# Side-chain swaps in a minibinder against a sulfurtransferase

The target is a sulfurtransferase from Thermodesulfobacteriota: MISHYLELNGKRYLLSDNYQLLDLTSWDFQIRDYIARQLNLKLSDDHVKVIELIRRSYEQREKHPFVRVVTADMAREMGPEKGTMRYFYGLFPKGIHQAFQLAGLPMQGFCF

The starting design was a 63-residue minibinder: QPTMEEVVREAAIEEDDAAALALIRRYLERIKGDRAERRRFLRALYDIGMDPPRLEVVKRLAQ

The predicted pose of the binder on its target:
């Protein structure tokens, strides 16, 4: 894996060549926003809320949540009108892996 | 022609099992012979968290 350091406001981050955060303990809003820019994704308040939901889900369950788990959490915390598959894919058109990257979750080793 | 992302989105949104499976079947036929694209597509469908009956049909279609 090819990696490089990025420095933002005196803090260093270790990133892969596709902008995956490699030292997950360094995650913060600064690196989140940097990665979003590299992915050409403009983060709204709702994007940020969903990213935080995903981080909490991972911390609690120790596994990457399915989209349906994330939408259930969205319904509970943001309202049922926003807790839908349609709204989730509106926020993250490239799918949940884009949200995982922004949330600083580890890479999945899942095979199908 | 829709992208993989669009097909996954539409399948995830679609509540009617037969309609969702029709979308999935159509895309699998389009990428027939492309093992890498098939793996990426099936992973994306798995990540949705679809119900086991629908998921099992998808797995059979992808073989």
């Amino acid at each position: 894996m090819i990696s490089h350091y990025l420095e933002l406001n005196g803090k260093r981050y270790l990133l892969s060549d596709n902008y995956q955060l490699l030292d997950l303990t360094s995650w913060d809003f600064q690196i989140r926003d940097y990665i979003a820019r590299q992915l050409n994704l403009k983060l709204s308040d709702d994007h940020v809320k969903v990213i935080e939901l995903i981080r909490r889900s991972y911390e609690q369950r120790e596994k990457h949540p399915f989209v349906r788990v994330v939408t259930a959490d969205m319904a509970r915390e943001m309202g049922p009108e926003k807790g839908t598959m349609r709204y989730f894919y509106g926020l993250f058109p490239k799918g949940i892996h884009q949200a995982f990257q922004l949330a600083g979750l580890p890479m999945q080793g899942f095979c199908f | 022609q829709p992208t993989m992302e669009e097909v996954v989105r539409e399948a995830a949104i679609e509540e009617d099992d037969a309609a969702a499976l029709a979308l999935i079947r159509r895309y699998l036929e389009r990428i027939k012979g492309d093992r890498a694209e098939r793996r990426r597509f099936l992973r994306a469908l798995y990540d949705i968290g679809m119900d086991p009956p629908r998921l099992e049909v998808v797995k059979r279609l992808a073989q």

The site on the target comprises helical residues (Val67, Arg68, Met85, Arg86, Tyr89, Ile96, His97) and loop residues (Phe66, Pro93, Lys94, Gly95, Phe110, Cys111, Phe112). The binder initially met it through helix 1, helix 3 and the following loop. Every residue named here with a number of 66 or above is the target's, and the rest are the binder's. All structures and effects on binding were computed, not measured.

## 1. Asp47Asn/Leu55Ile

With Asp47Asn/Leu55Ile, the binder was predicted to hold the target far less firmly than the starting design. Asp47, in helix 3, had touched the target's Ile96 and hydrogen-bonded to His97 and the Val67 backbone, while Leu55, in helix 4, had no lasting contact. Losing the charge beside His97 may have mattered, but the mutant could not be placed reliably, leaving the cause open.

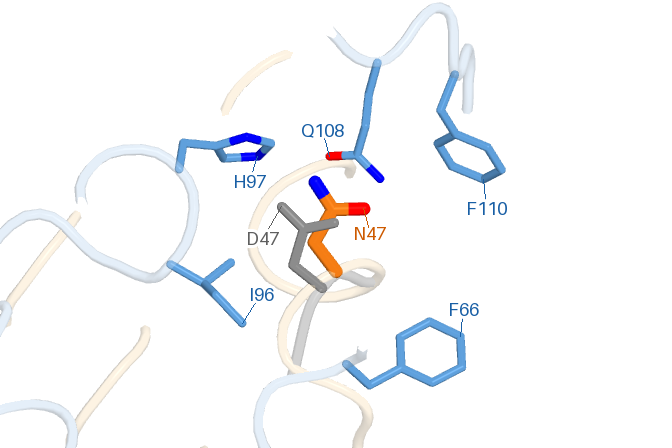
Asp47Asn overlaid on the earlier pose near Ile96 and His97, with the old side chain gray, the new one orange and target residues blue. Here and below, any dashes link polar atoms that lie close in one sampled model; the discussion ignores those that don't recur across predictions.

## 2. Arg43His

Arg43His neither helped nor hurt predicted binding. In helix 3, arginine had only grazed the target's His97, Gln108 and Phe112. Histidine rested against Phe110 and Phe112, but those ring contacts brought no apparent benefit.

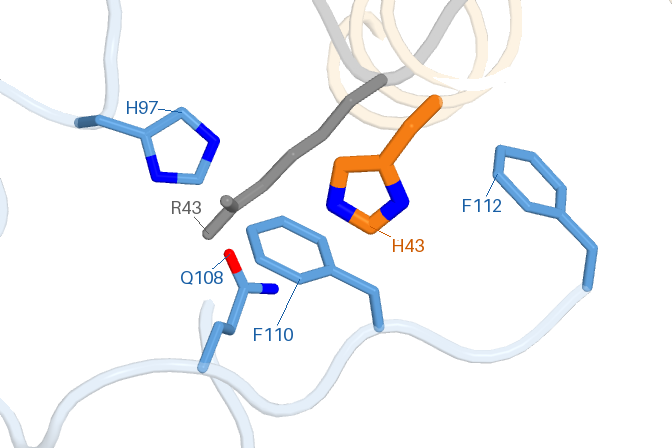
Arg43His with the target's His97, Gln108, Phe110 and Phe112.

## 3. Ala12Tyr/Ile13Val

For Ala12Tyr/Ile13Val, modelled binding was weaker than that of the best design so far. In helix 1, Tyr12 kept alanine's contact with the target's Tyr89 but lost Met85, while Val13 kept Met85 and Arg86 and added Tyr89. Glu10 gained a salt bridge to Arg86, and Tyr46 a backbone hydrogen bond to His97. Tyrosine may be too bulky here, though the contacts do not settle it.

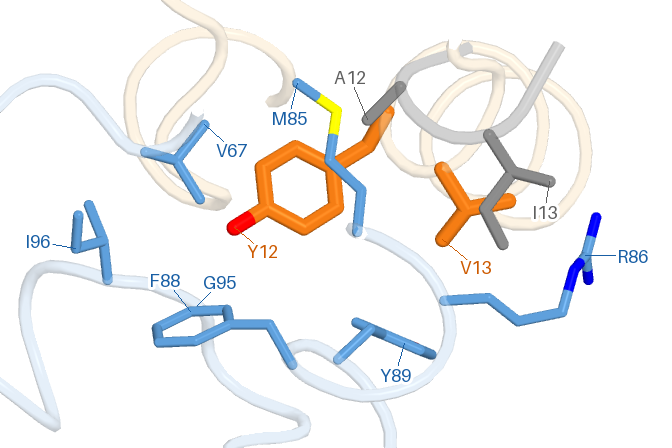
Ala12Tyr/Ile13Val near the target's Met85, Arg86 and Tyr89.

## 4. Tyr46Phe

When Tyr46Phe was introduced, the predicted complex was tighter, making this the best design so far. The helix 3 tyrosine had lain against the target's Phe66 and Phe110, whereas phenylalanine only brushed Phe66, so contacts do not explain the gain. Perhaps the hydroxyl was costly to shield from water among nonpolar rings.

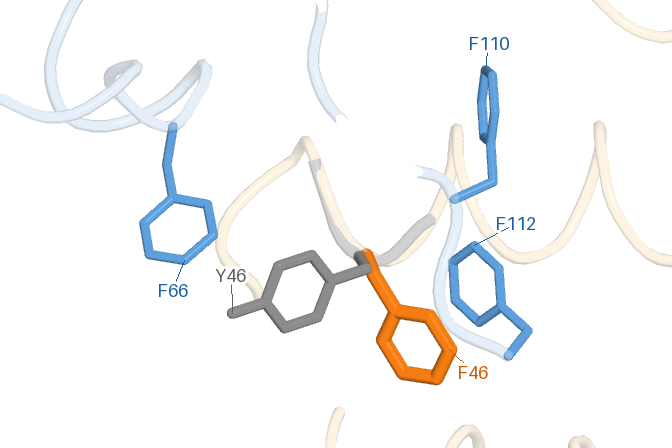
Tyr46Phe with the target's Phe66, Phe110 and Phe112.

## 5. Val8Phe/Ile48Leu

Computed binding by Val8Phe/Ile48Leu fell far behind that of the best design so far. Phe8, in helix 1, lost valine's faint contact with the target's Tyr89. At the end of helix 3, Ile48 had made backbone hydrogen bonds to Val67 and Arg68; Leu48 bonded instead to Tyr89 and Ile96 and leaned on Tyr89. Asp47 gained a backbone bond to His97, but the original pairing may have been worth more than these replacements.

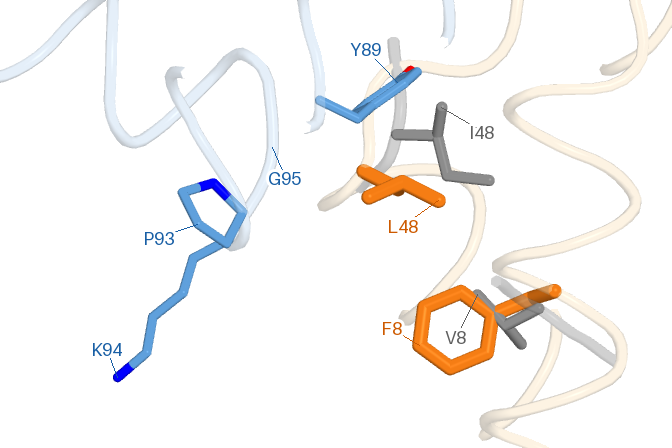
Val8Phe/Ile48Leu near the target's Tyr89 and Pro93 to Gly95, with the old binder overlaid on the new pose.

## 6. Arg30Gln/Met50Val

With Arg30Gln/Met50Val, the binder's predicted hold was much weaker. Neither position 30, in helix 2, nor position 50, in a loop, consistently touched the target before or after. Arg43 lost contact with the target's Phe110, which hardly explains so large a drop. The swaps may have disturbed the binder's own shape.

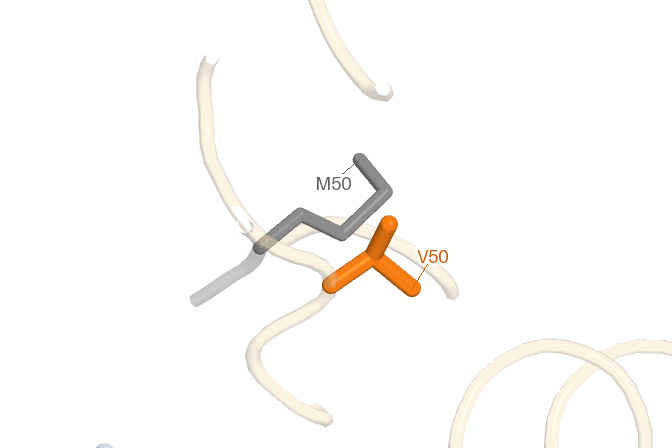
Met50Val, with the old binder overlaid on the new pose and no target residue near enough to show.

## 7. Arg39Ile/Gly49Asp

Arg39Ile/Gly49Asp greatly hurt predicted binding. In helix 3, Arg39 had rested on the target's Phe110, while Ile39 merely skimmed Phe112. Asp49 kept the loop's backbone hydrogen bond to Arg68 and added contact with Phe66, but the binder shifted. Glycine permits backbone angles that other residues resist, so loop strain is plausible, as is the loss of arginine's reach.

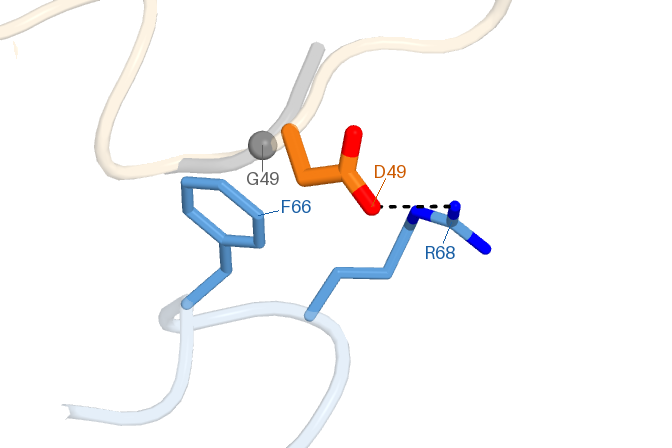
Gly49Asp with the target's Phe66 and Arg68.

## 8. Ala12Ile/Ile13Trp

For Ala12Ile/Ile13Trp, modelled binding was weaker than that of the best design so far. Position 12 stayed on the target's Tyr89, while Trp13 kept Arg86 and exchanged Met85 for Tyr89. Ile48 also reached Lys94, and Lys59 hydrogen-bonded to the Cys111 backbone. As in mutant 3, a larger residue 12 came with a lost Met85 contact, suggesting limited room.

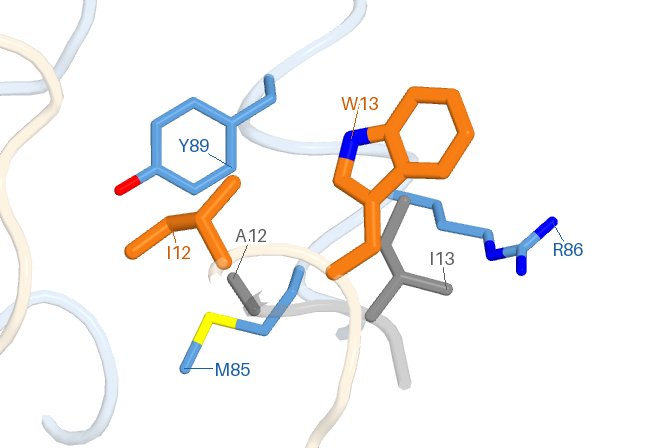
Ala12Ile/Ile13Trp with the target's Met85, Arg86 and Tyr89.

## 9. Arg43Glu

When Arg43Glu was introduced, the predicted complex was about as tight as before. Glutamate kept arginine's contact with the target's Phe110 and added Phe112. Together with the histidine result, this suggests that charge matters little at position 43.

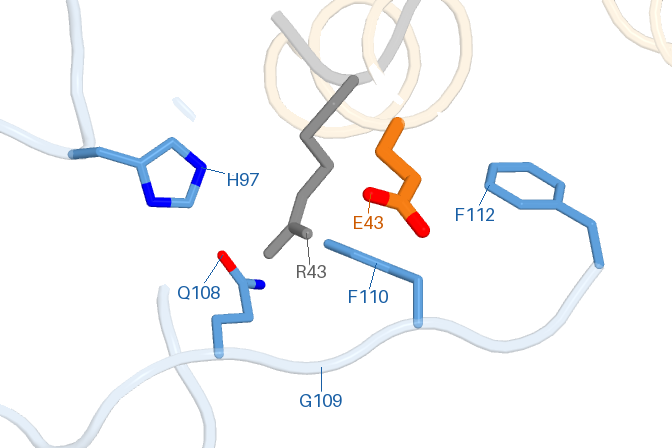
Arg43Glu near the target's His97, Gln108, Phe110 and Phe112.

## 10. Glu5Trp/Ala11Val

Computed binding by Glu5Trp/Ala11Val surpassed that of the best design so far, and both helix 1 swaps were kept. Glu5 had formed a salt bridge with the target's Lys94. As the pose shifted, Trp5 spread across Tyr89, Pro93, Lys94 and Gly95. A broad ring lying on a loop can bury more surface than an exposed ion pair. Position 11 had no regular target contact either way, so tryptophan is the likelier contributor, though it was not tested alone.

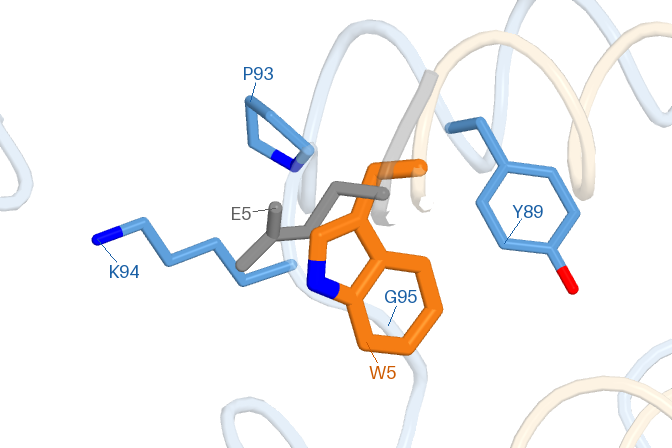
Glu5Trp with the target's Tyr89, Pro93, Lys94 and Gly95.

## 11. Trp5Glu/Ile13Ala

With Trp5Glu/Ile13Ala, the binder was expected to hold the target far less firmly. It took a different pose, in which Glu5 replaced none of tryptophan's contacts and Ala13 lost isoleucine's contact with the target's Arg86. Removing nonpolar bulk at both positions probably left helix 1 poorly anchored.

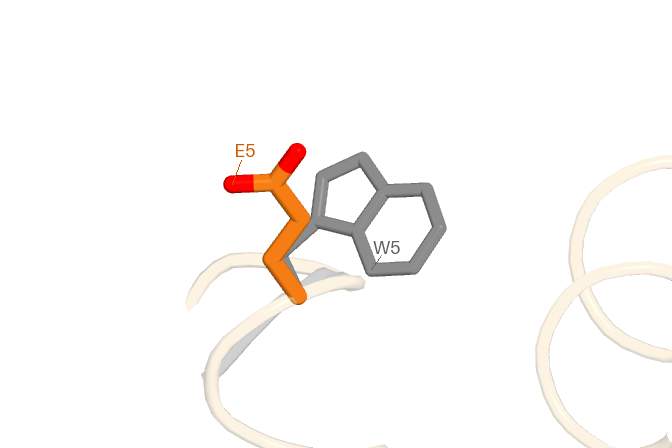
Trp5Glu, with the old binder overlaid on the new pose and no target residue within drawing range.

## 12. Arg43Gln/Leu55Phe

Arg43Gln/Leu55Phe helped predicted binding and became the best design so far. Gln43 kept contact with the target's Phe112 but let go of Phe110. Phe55 reached Phe112 from helix 4, which leucine had not done, and Phe46 settled against Phe66. Given the earlier tolerance at position 43, the new aromatic contact is the likelier cause, although the swaps were never separated.

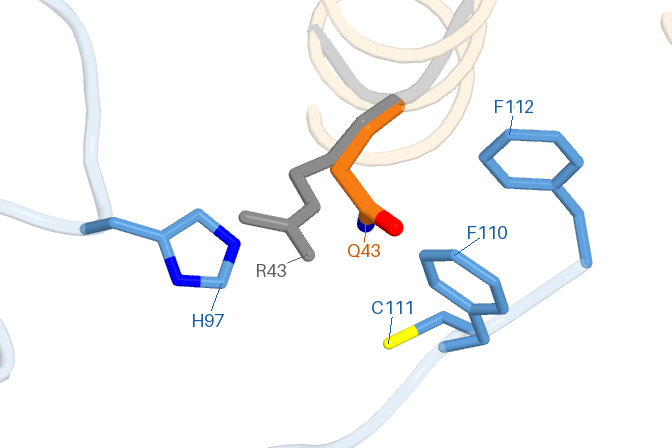
Arg43Gln with the target's His97, Phe110, Cys111 and Phe112.

## 13. Phe46Val/Ile48Phe

For Phe46Val/Ile48Phe, modelled binding was much weaker than that of the best design so far. Val46 touched the target's Phe110 and Phe112 but gave up Phe66 and Cys111. Phe48 lost the backbone bond to Arg68, bonding instead to Tyr89 and Ile96 and covering Pro93 to Gly95, which Trp5 vacated. The binder shifted, and helix 1 gained contacts with Met85 and Tyr89. Phe48 and Trp5 appear to have competed for the same surface.

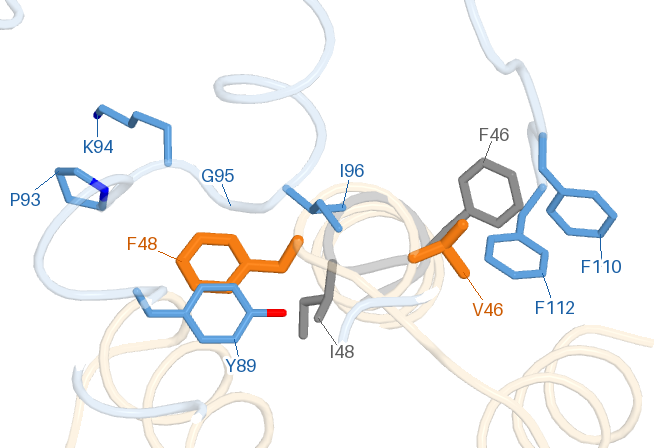
Phe46Val/Ile48Phe near the target's Tyr89, Lys94, Phe110 and Phe112, with the old binder overlaid on the new pose.

## 14. Trp5Tyr

When Trp5Tyr was introduced, the predicted complex was far weaker. Tyrosine retained only the target's Lys94, losing Tyr89, Pro93 and Gly95. Elsewhere, Arg9 came near the like-charged Arg86, and Phe55 left Phe112 as Ala62 reached it. This lone swap suggests that the patch needs tryptophan's broad double ring, and that aromatic character alone is insufficient.

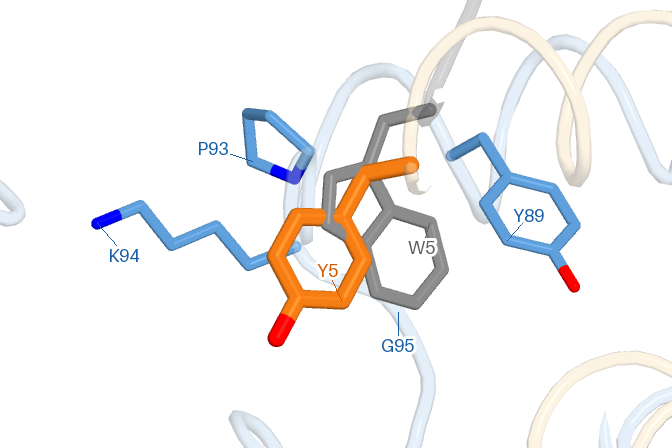
Trp5Tyr with the target's Tyr89, Pro93, Lys94 and Gly95.

## 15. Arg9Glu/Leu42Val

Computed binding by Arg9Glu/Leu42Val trailed that of the best design so far. In helix 1, Glu9 stayed on the target's Tyr89 and, along with Glu10, formed a salt bridge with Arg86, but Ala12 lost Tyr89. In helix 3, the smaller Val42 still touched Phe112. Looser packing may have outweighed the new ion pairs, which often yield little when exposed to water.

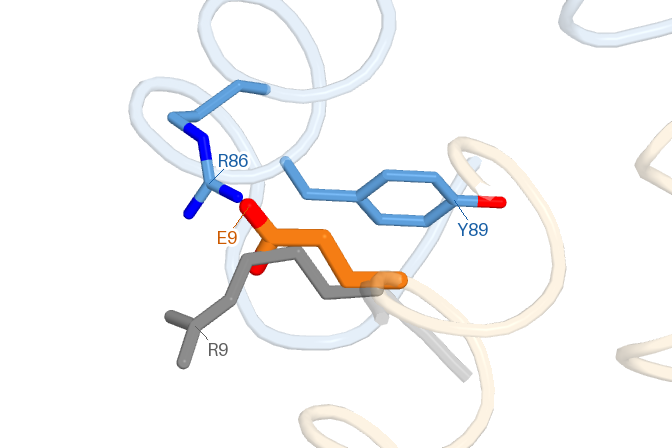
Arg9Glu with the target's Arg86 and Tyr89.

## 16. Asp47Pro/Phe55Tyr

With Asp47Pro/Phe55Tyr, the binder's predicted hold weakened sharply. Pro47 kept the backbone bond to the target's Val67 and touched Ile96 and His97, but lost the hydrogen bond to His97. Tyr55 lost Phe112, perhaps because its hydroxyl suits that nonpolar surface poorly, and Trp5 slipped off Pro93. Either swap could be responsible.

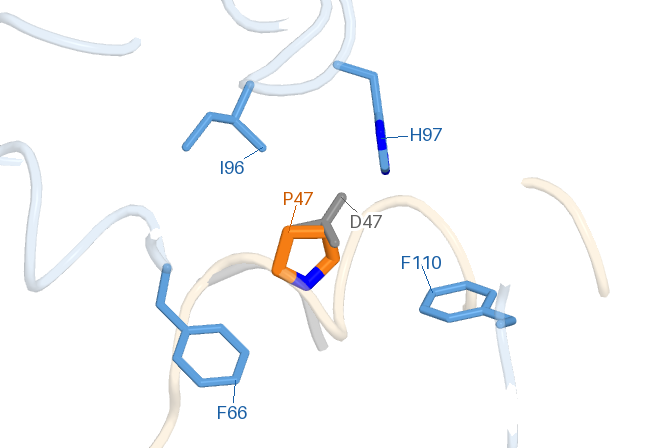
Asp47Pro with the target's Phe66, Ile96, His97 and Phe110.

## What this target wants from a binder

Mutant 12 was best overall, carrying Glu5Trp/Ala11Val/Arg43Gln/Tyr46Phe/Leu55Phe. Its interface was modelled with confidence, and its predicted binding far exceeded that of the start.

Final sequence: QPTMWEVVREVAIEEDDAAALALIRRYLERIKGDRAERRRFLQALFDIGMDPPRFEVVKRLAQ

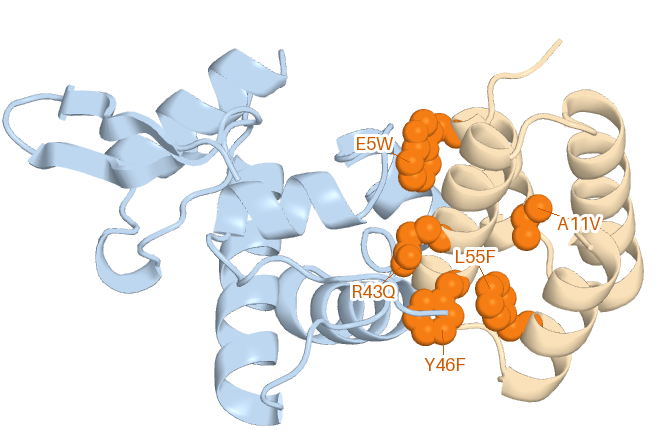
The final complex, with the target pale blue, the binder pale orange and side chains changed from the start as orange spheres.

On helix 1, the predictions favor tryptophan at position 5, covering the target's Tyr89 and Pro93 to Gly95. Val8, Arg9, a small Ala12 and a nonpolar Ile13 complete the packing around the target's Met85, Arg86 and Tyr89.

Against the target's Phe66 and Phe110 to Phe112, they favor phenylalanine at positions 46 and 55, supported by Arg39 and Leu42, while position 43 tolerates varied polar side chains. They also favor keeping Asp47, Ile48 and Gly49, which hydrogen-bond to the target's Val67, Arg68 and His97.

The predictions argue against tyrosine at 5 or 46. Less certainly, because those swaps came in pairs, they discourage bulk at 12, tyrosine at 55, changes anywhere from 47 to 50, and trading nonpolar packing for salt bridges.